Side-chain swaps in a minibinder against a clam MyD88-like protein

The target is myeloid differentiation primary response protein MyD88-like isoform X1 from Ruditapes philippinarum, or a portion of it: MKAIGSHTCGLITMACSKMSTDDIEMLFERTPVDALNVASRRILSDKLKNNGKLVELGDGSRRQVCDDYTGIAELENFHPEEIKDLSDSPDPVESLVSELAGKECTVGHLRRDLINMGRRSVVRMSHANWVNDCVVYEDKFENTRSSVNIYSRHIPDIDTDDDIDFDEGNYVLT

The starting design is an 80-residue minibinder: SEAKRKVEEFKNLIEKTRKIIDRMGGRGEELSKSLSYFEYFYRNELGDDEEDTEEFLKLMDVYIEEVKILLERVEEVANQ

In silico complex, binder last:
């Protein structure tokens, strides 16, 4: 499957114009995995849902995990029965991300888990989408940039319009 | 290899763009933030291994194109 080939041109440029790179690592570390939208989750599912191979972790330990979703679950200390429940679900990776969100796992923590399992390729393929998802999530969480979110009535807010550019990342216009 | 060639092209585009931005002083601040995204990716996400060739080559083509677009904007501003 193609990595979010539905749009990468312009996505990277738009995200870059709004933040400093010194902030990307910090952004990942503070943003919960809840922020990951459908496209990001689909990449994870496509890359991690099949049985992986046994790998030695890159974190200096001698532990071994499978380099699929079960390896992430082991790294995040899921009980064996919880891992079994994931494998029984219709979409094990989506279930995993949902459980990680409930544990307040961050995008940065997930990134490190993937790297420790030798799956940096998944991180590279996901990077642009993750940055955008985190930026969008933080705009919503930081009080919604209220002018954008209250335009459902088409009446301008008293906030300045300079912050109200239509940001296509968060809703569809007809 | 083709992957290595594309990574080198990406690096060279970044370096060229940085040199132009650095000559702009304060005019280049927002453009510098945009370039910093690609510099971060090069330093931290690409660095130490290659990938399944088809997916990686397509990913690098996207990043190369995005930096070329940024370079065009930078050159336009520099010529004002």
């Amino acid at each position: 499957m193609k990595a979010i080939g539905s749009h990468t041109c312009g996505l990277i440029t738009m995200a870059c114009s709004k933040m400093s790179t010194d902030d990307i690592e910090m952004l990942f570390e503070r943003t919960p995995v809840d922020a990951l939208n459908v496209a990001s989750r689909r990449i994870l599912s496509d890359k991690l849902k099949n049985n992986g191979k046994l790998v030695e972790l890159g974190d200096g330990s001698r532990r071994q995990v499978c380099d699929d979703y079960t390896g992430i679950a082991e790294l995040e200390n899921f009980h064996p029965e919880e891992i079994k429940d994931l494998s029984d679900s219709p979409d094990p990776v989506e279930s995993l991300v949902s459980e990680l969100a409930g544990k307040e796992c961050t995008v940065g923590h997930l990134r490190r888990d993937l790297i420790n399992m030798g799956r940096r390729s998944v991180v590279r393929m996901s990077h642009a989408n993750w940055v955008n998802d985190c930026v969008v999530y933080e705009d919503k969480f930081e009080n919604t940039r209220s002018s954008v979110n209250i335009y459902s009535r088409h009446i301008p807010d008293i906030d300045t319009d300079d912050d109200i550019d239509f940001d296509e990342g968060n809703y569809v216009l007809t | 290899s083709e992957a290595k060639r594309k990574v080198e092209e990406f690096k060279n585009l970044i370096e060229k763009t940085r040199k132009i931005i650095d000559r702009m002083g304060g005019r280049g601040e927002e453009l510098s933030k945009s370039l910093s995204y690609f510099e971060y990716f090069y330093r931290n996400e690409l660095g130490d291994d290659e990938e399944d060739t088809e997916e990686f080559l397509k990913l690098m083509d996207v990043y190369i194109e995005e930096v070329k677009i940024l370079l065009e904007r930078v050159e336009e501003v520099a010529n004002q």

A model predicts every structure and binding outcome described here, and none comes from an experiment.

The site is mostly helical. The binder's second and third helices cover a largely nonpolar target surface that includes Ile12, Cys16, Ile24, Met125 and His127. Nearby, the target's Lys47, Arg111, Arg120 and Arg124 form salt bridges with acidic binder residues. Each step alters the baseline, meaning the best design so far, and is compared with it.

Step 1 combines S36K and Y37L. Binder Ser36 only grazes target Thr21, while Tyr37 lies against the target's Ile12, Cys16, Ile24, His127 and Val131. Predicted affinity falls, and the start remains the baseline. The model cannot place this variant reliably. Leucine may be too small to replace the ring, though the lysine could share the blame.

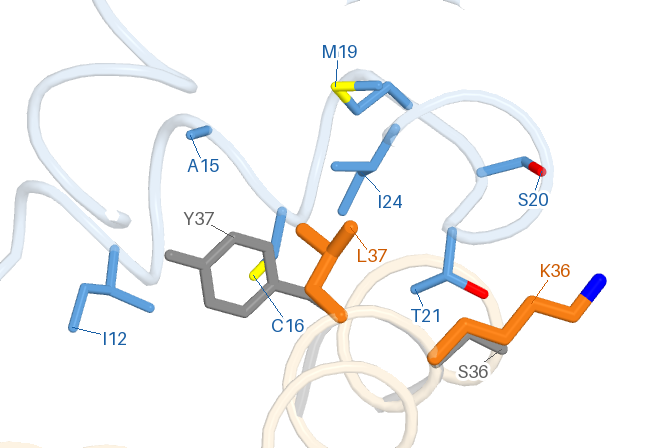
S36K and Y37L overlaid on the earlier pose near target Ile12, Cys16 and Thr21, with old side chains gray, new ones orange and target residues blue. The close-ups each come from a single predicted structure, whose polar contacts are dashed; some don't hold up in repeat predictions, and the text doesn't count them.

Step 2 makes V62D and E65K in the third helix, where Val62 touches target Thr8 and Glu65 has no lasting partner. Predicted affinity rises sharply, and both swaps enter the baseline. Asp62 meets target Thr8 and Cys9, and Lys65 brushes that cysteine. The binder also shifts, so its Ser34 hydrogen-bonds to the backbone of target Cys16 and its Tyr37 reaches target Ala15 and Met19, although a salt bridge to target Arg120 is lost. The reseating may explain the gain, but neither swap can be credited alone.

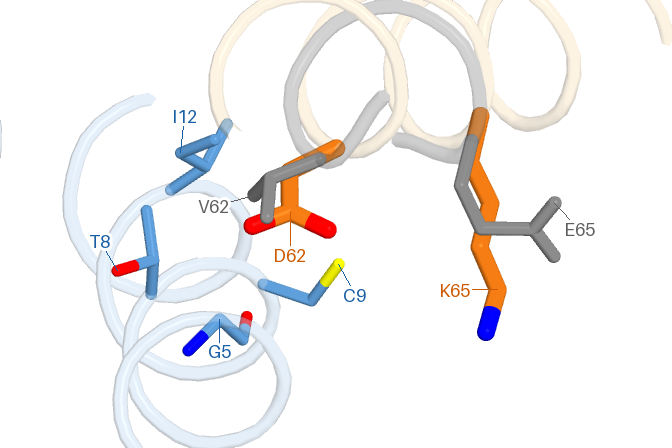
V62D and E65K beside target Thr8, Cys9 and Ile12.

Step 3 is E45V, at the end of the second helix. Glu45 forms a salt bridge with target Arg111 and both touches and hydrogen-bonds to target His127. The swap is predicted to boost binding and is kept. Val45 nestles against the target's Val123, Arg124 and His127, with a backbone hydrogen bond to Arg120. Despite the surrounding positive charge, compact nonpolar packing seems worth more here than the salt bridge.

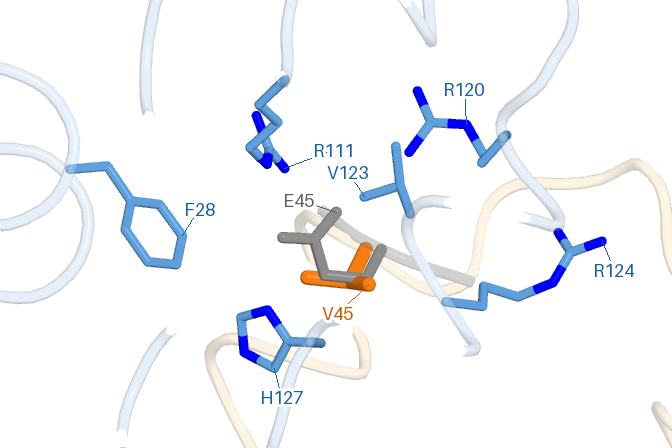
E45V among target Arg111, Arg120, Val123, Arg124 and His127.

Step 4 tries L46V in the adjoining loop, where Leu46 makes a backbone hydrogen bond to target Arg124. Predicted affinity is essentially unchanged, so leucine stays. Valine makes the same bond, which probably depends little on the side chain.

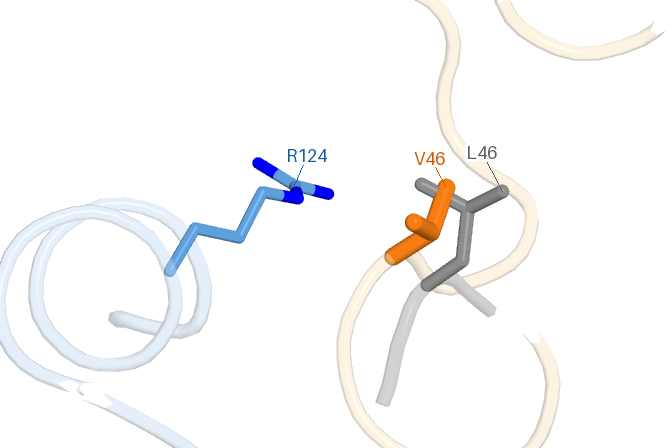
L46V next to target Arg124.

Step 5 brings Y40L to the second helix. Tyr40 rests on target Ile24 and His127 and hydrogen-bonds to target Glu25. Predicted affinity is much lower, and the swap is dropped. Leu40 touches the target's Thr21, Ile24 and Glu25 but misses His127, and the binder moves, separating its Ser34 hydrogen bond and Phe38 packing from target Cys16. The broad ring probably helps seat the whole helix.

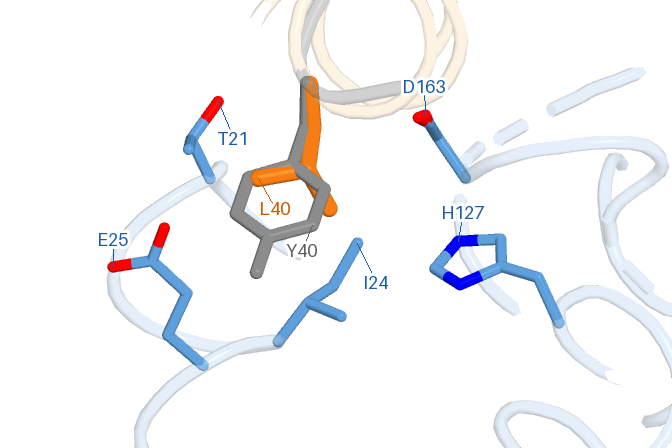
Y40L near target Ile24, Glu25 and His127, with the old binder overlaid on the new pose.

Step 6 pairs S34V with F41D. Ser34 hydrogen-bonds to the backbone of target Cys16, and Phe41 leans on target His127. Predicted affinity falls steeply, leaving the baseline as it is. No dependable pose emerges. Valine lacks the bonding hydroxyl and aspartate puts a charge in place of a ring, so either could be responsible.

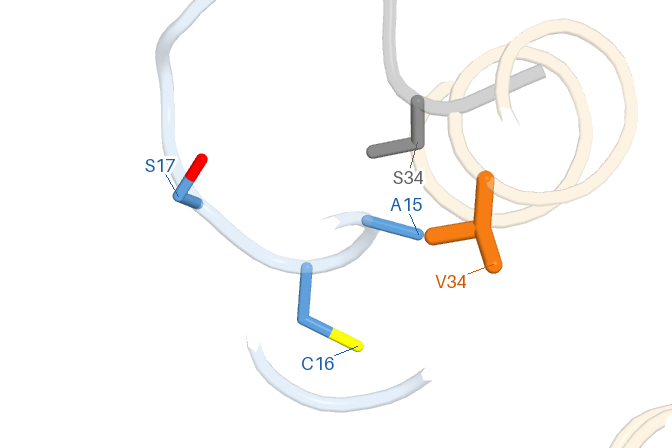
S34V beside target Ala15, Cys16 and Ser17.

Step 7 makes V45E and E66Q. Val45 sits against target Val123, Arg124 and His127, while Glu66, in the third helix, touches target Cys9 and Ile12 and hydrogen-bonds to target Thr13. The pair is predicted to diminish binding greatly and is discarded. Glu45 forms salt bridges with target Arg111 and Arg120, but Gln66 only skims target Ile12, and the shifted binder loses its Ser34 hydrogen bond. Undoing step 3 likely accounts for part of the loss.

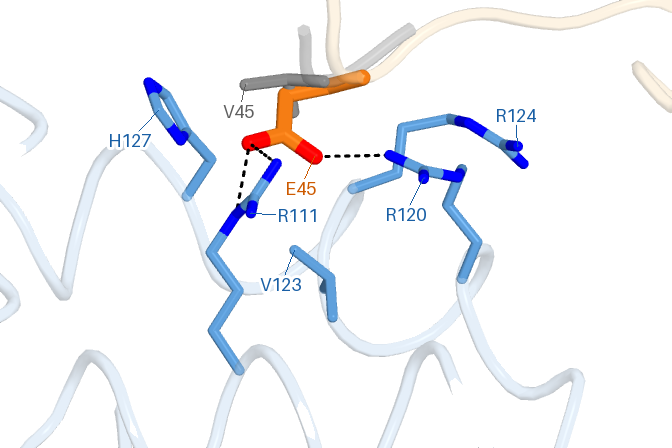
V45E among target Arg111, Arg120, Arg124 and His127.

Step 8 joins K33L and Y40M in the second helix. Lys33 touches target Ser20, and Tyr40 contacts target Ile24, Glu25 and His127. Predicted affinity is lower, so neither is kept. Leu33 adds target Lys18, and Met40 reaches target Thr21, Ile24 and His127, yet the binder's Ser34 hydrogen bond disappears again. Flexible methionine may be an imperfect substitute for the ring, although its effect is not isolated.

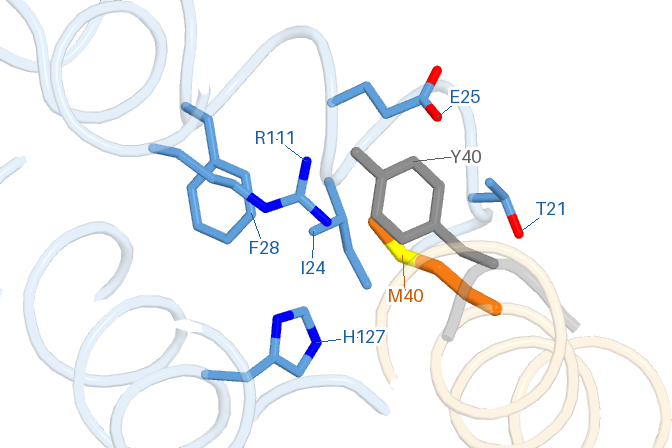
Y40M near target Thr21, Ile24, Glu25 and His127.

Step 9 introduces F38R and E55M. Phe38 covers target Ile12 and Cys16, while Glu55 pairs with target Lys47 and touches target Met125. Predicted affinity falls a long way, and the baseline holds. The model finds no convincing placement. Putting a charge on a nonpolar patch and removing a salt bridge are both plausible causes.

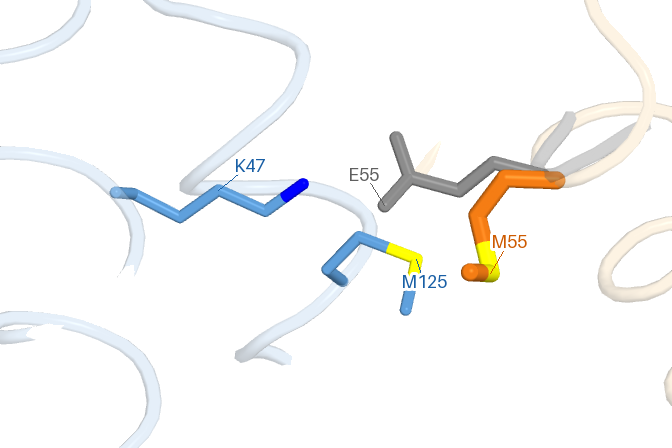
E55M overlaid on the earlier pose beside target Lys47 and Met125.

Step 10 is F38A alone, replacing the same second-helix ring over target Ile12 and Cys16. This is predicted to diminish binding, and phenylalanine stays. Ala38 reaches only target Ile12, and as the binder shifts, its Ser34 hydrogen bond breaks and its Tyr37 leaves target Ala15 and His127. Nonpolar bulk here appears to support the neighboring contacts.

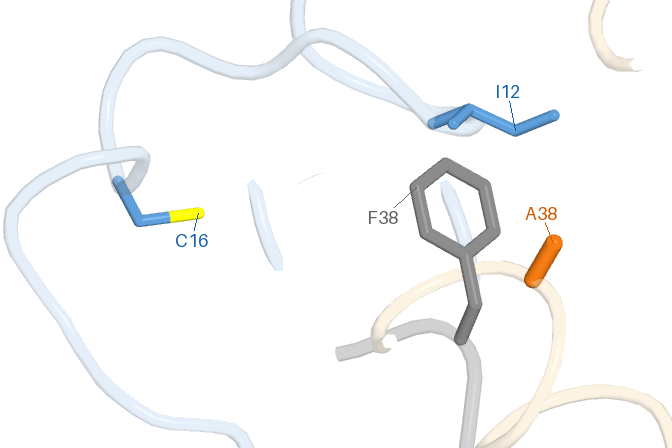
F38A facing target Ile12 and Cys16.

Step 11 combines K33N and E66V. Lys33 touches target Ser20, and Glu66 lies on target Cys9 and Ile12 with a hydrogen bond to target Thr13. Predicted affinity is higher, and both swaps join the baseline. Asn33 contacts target Met19 as well as Ser20, and Val66 fits against all three of the glutamate's partners. Valine may suit this fairly nonpolar patch better than a long polar side chain, but the asparagine could also contribute. Binder Tyr40 now touches target Glu25 without a hydrogen bond, suggesting that bond is dispensable.

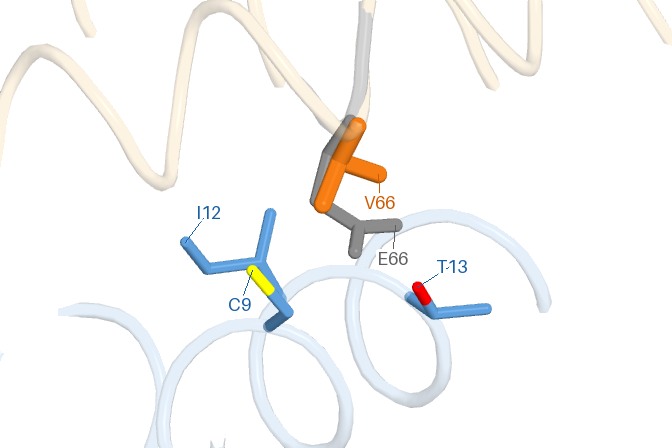
E66V near target Cys9, Ile12 and Thr13, with the old binder overlaid on the new pose.

Step 12 makes L59H in the third helix, where Leu59 lies against target Arg124 and Met125. Predicted affinity is far lower, so leucine is retained. The variant's placement is uncertain, but a rigid, polar ring probably fits poorly against methionine and the arginine's hydrocarbon stem.

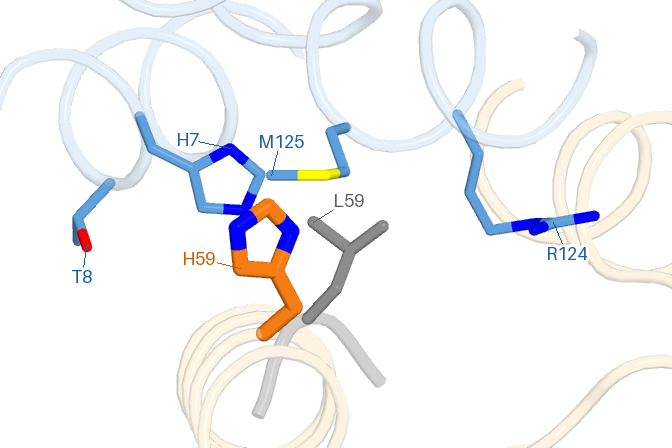
L59H beside target Arg124 and Met125.

Step 13 tries F38W with E39P. Phe38 covers target Ile12 and Cys16, whereas Glu39 makes no consistent target contact. Predicted affinity falls heavily, and both swaps are set aside. There is no trustworthy pose to inspect. Proline may disrupt the second helix, and tryptophan may be too large for the patch.

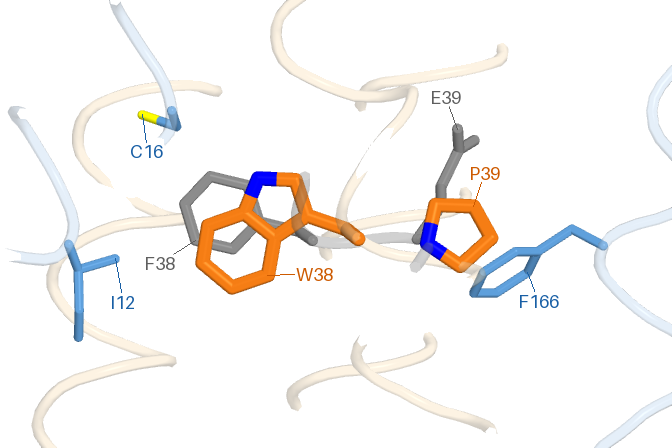
F38W and E39P overlaid on the earlier pose near target Ile12, Cys16 and Phe166.

Step 14 pairs E55R with K58P in the third helix. Glu55 has its salt bridge to target Lys47 and touches target Met125, while Lys58 has no regular partner. Together they are predicted to diminish binding severely, and the baseline stands. The model cannot settle on a pose. Arginine could repel the target's lysine and proline could distort the helix, but the effects cannot be separated.

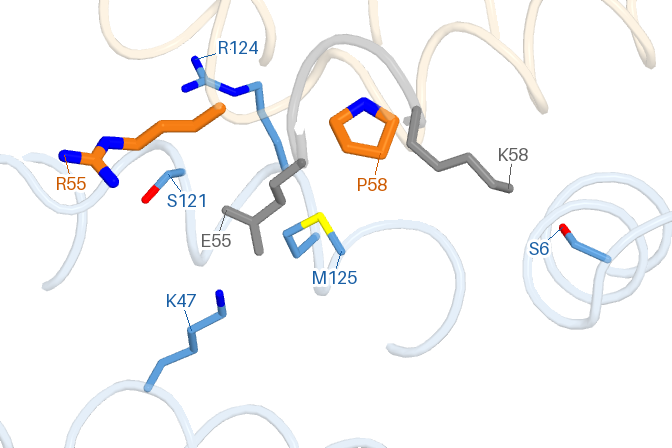
E55R and K58P overlaid on the earlier pose near target Lys47, Arg124 and Met125.

Step 15 is L59D, again replacing the leucine against target Arg124 and Met125. Predicted affinity is much lower, and the swap is rejected. No reliable pose results, despite the chance to pair with the arginine. Taken with the histidine result, this suggests that the position needs nonpolar packing.

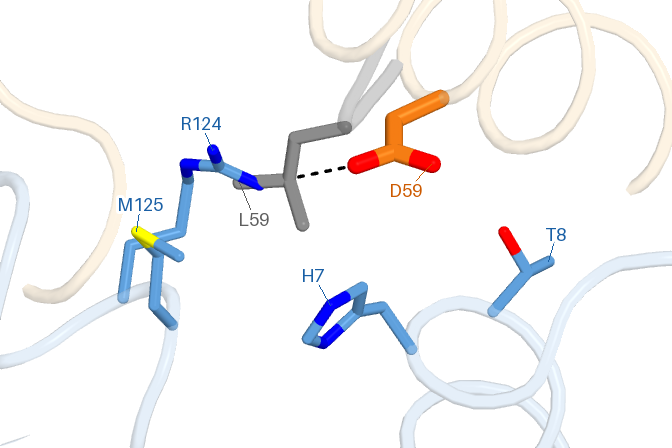
L59D beside target Arg124 and Met125.

The best design carries K33N, E45V, V62D, E65K and E66V, and its predicted affinity is far higher than that of the start: SEAKRKVEEFKNLIEKTRKIIDRMGGRGEELSNSLSYFEYFYRNVLGDDEEDTEEFLKLMDDYIKVVKILLERVEEVANQ

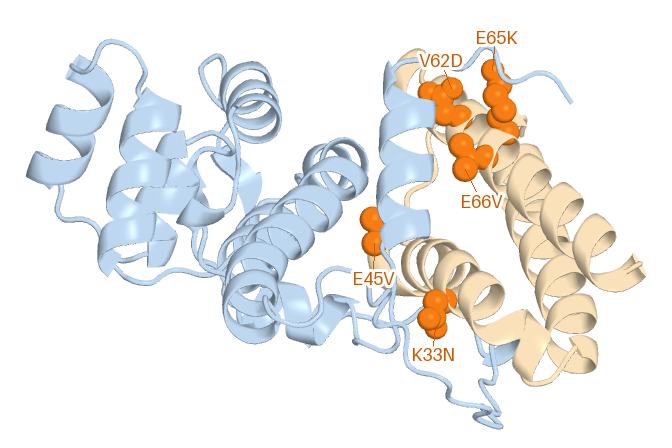
The whole final complex, with the target pale blue, the binder pale orange and side chains that differ from the start as orange spheres.

The predictions favor a binder whose second helix presents aromatic rings: Tyr37 across target Ala15, Cys16, Met19, His127 and Val131, Phe38 on target Ile12 and Cys16, and Tyr40 on target Ile24 and His127. They also favor aliphatic side chains at binder positions 45 and 59, both against target Arg124. Single swaps support the choices at 38, 40, 45 and 59. The case for the binder's Tyr37, Phe41, hydrogen-bonding Ser34 and salt-bridging Glu55 rests on paired swaps, as does that for Asp62 with Lys65 and Asn33 with Val66.

The same predictions argue against shrinking the rings, making position 59 polar, or trading nonpolar packing for an acid simply because a target arginine is close. More tentatively, they disfavor a charge at binder position 38 and proline within either contact helix.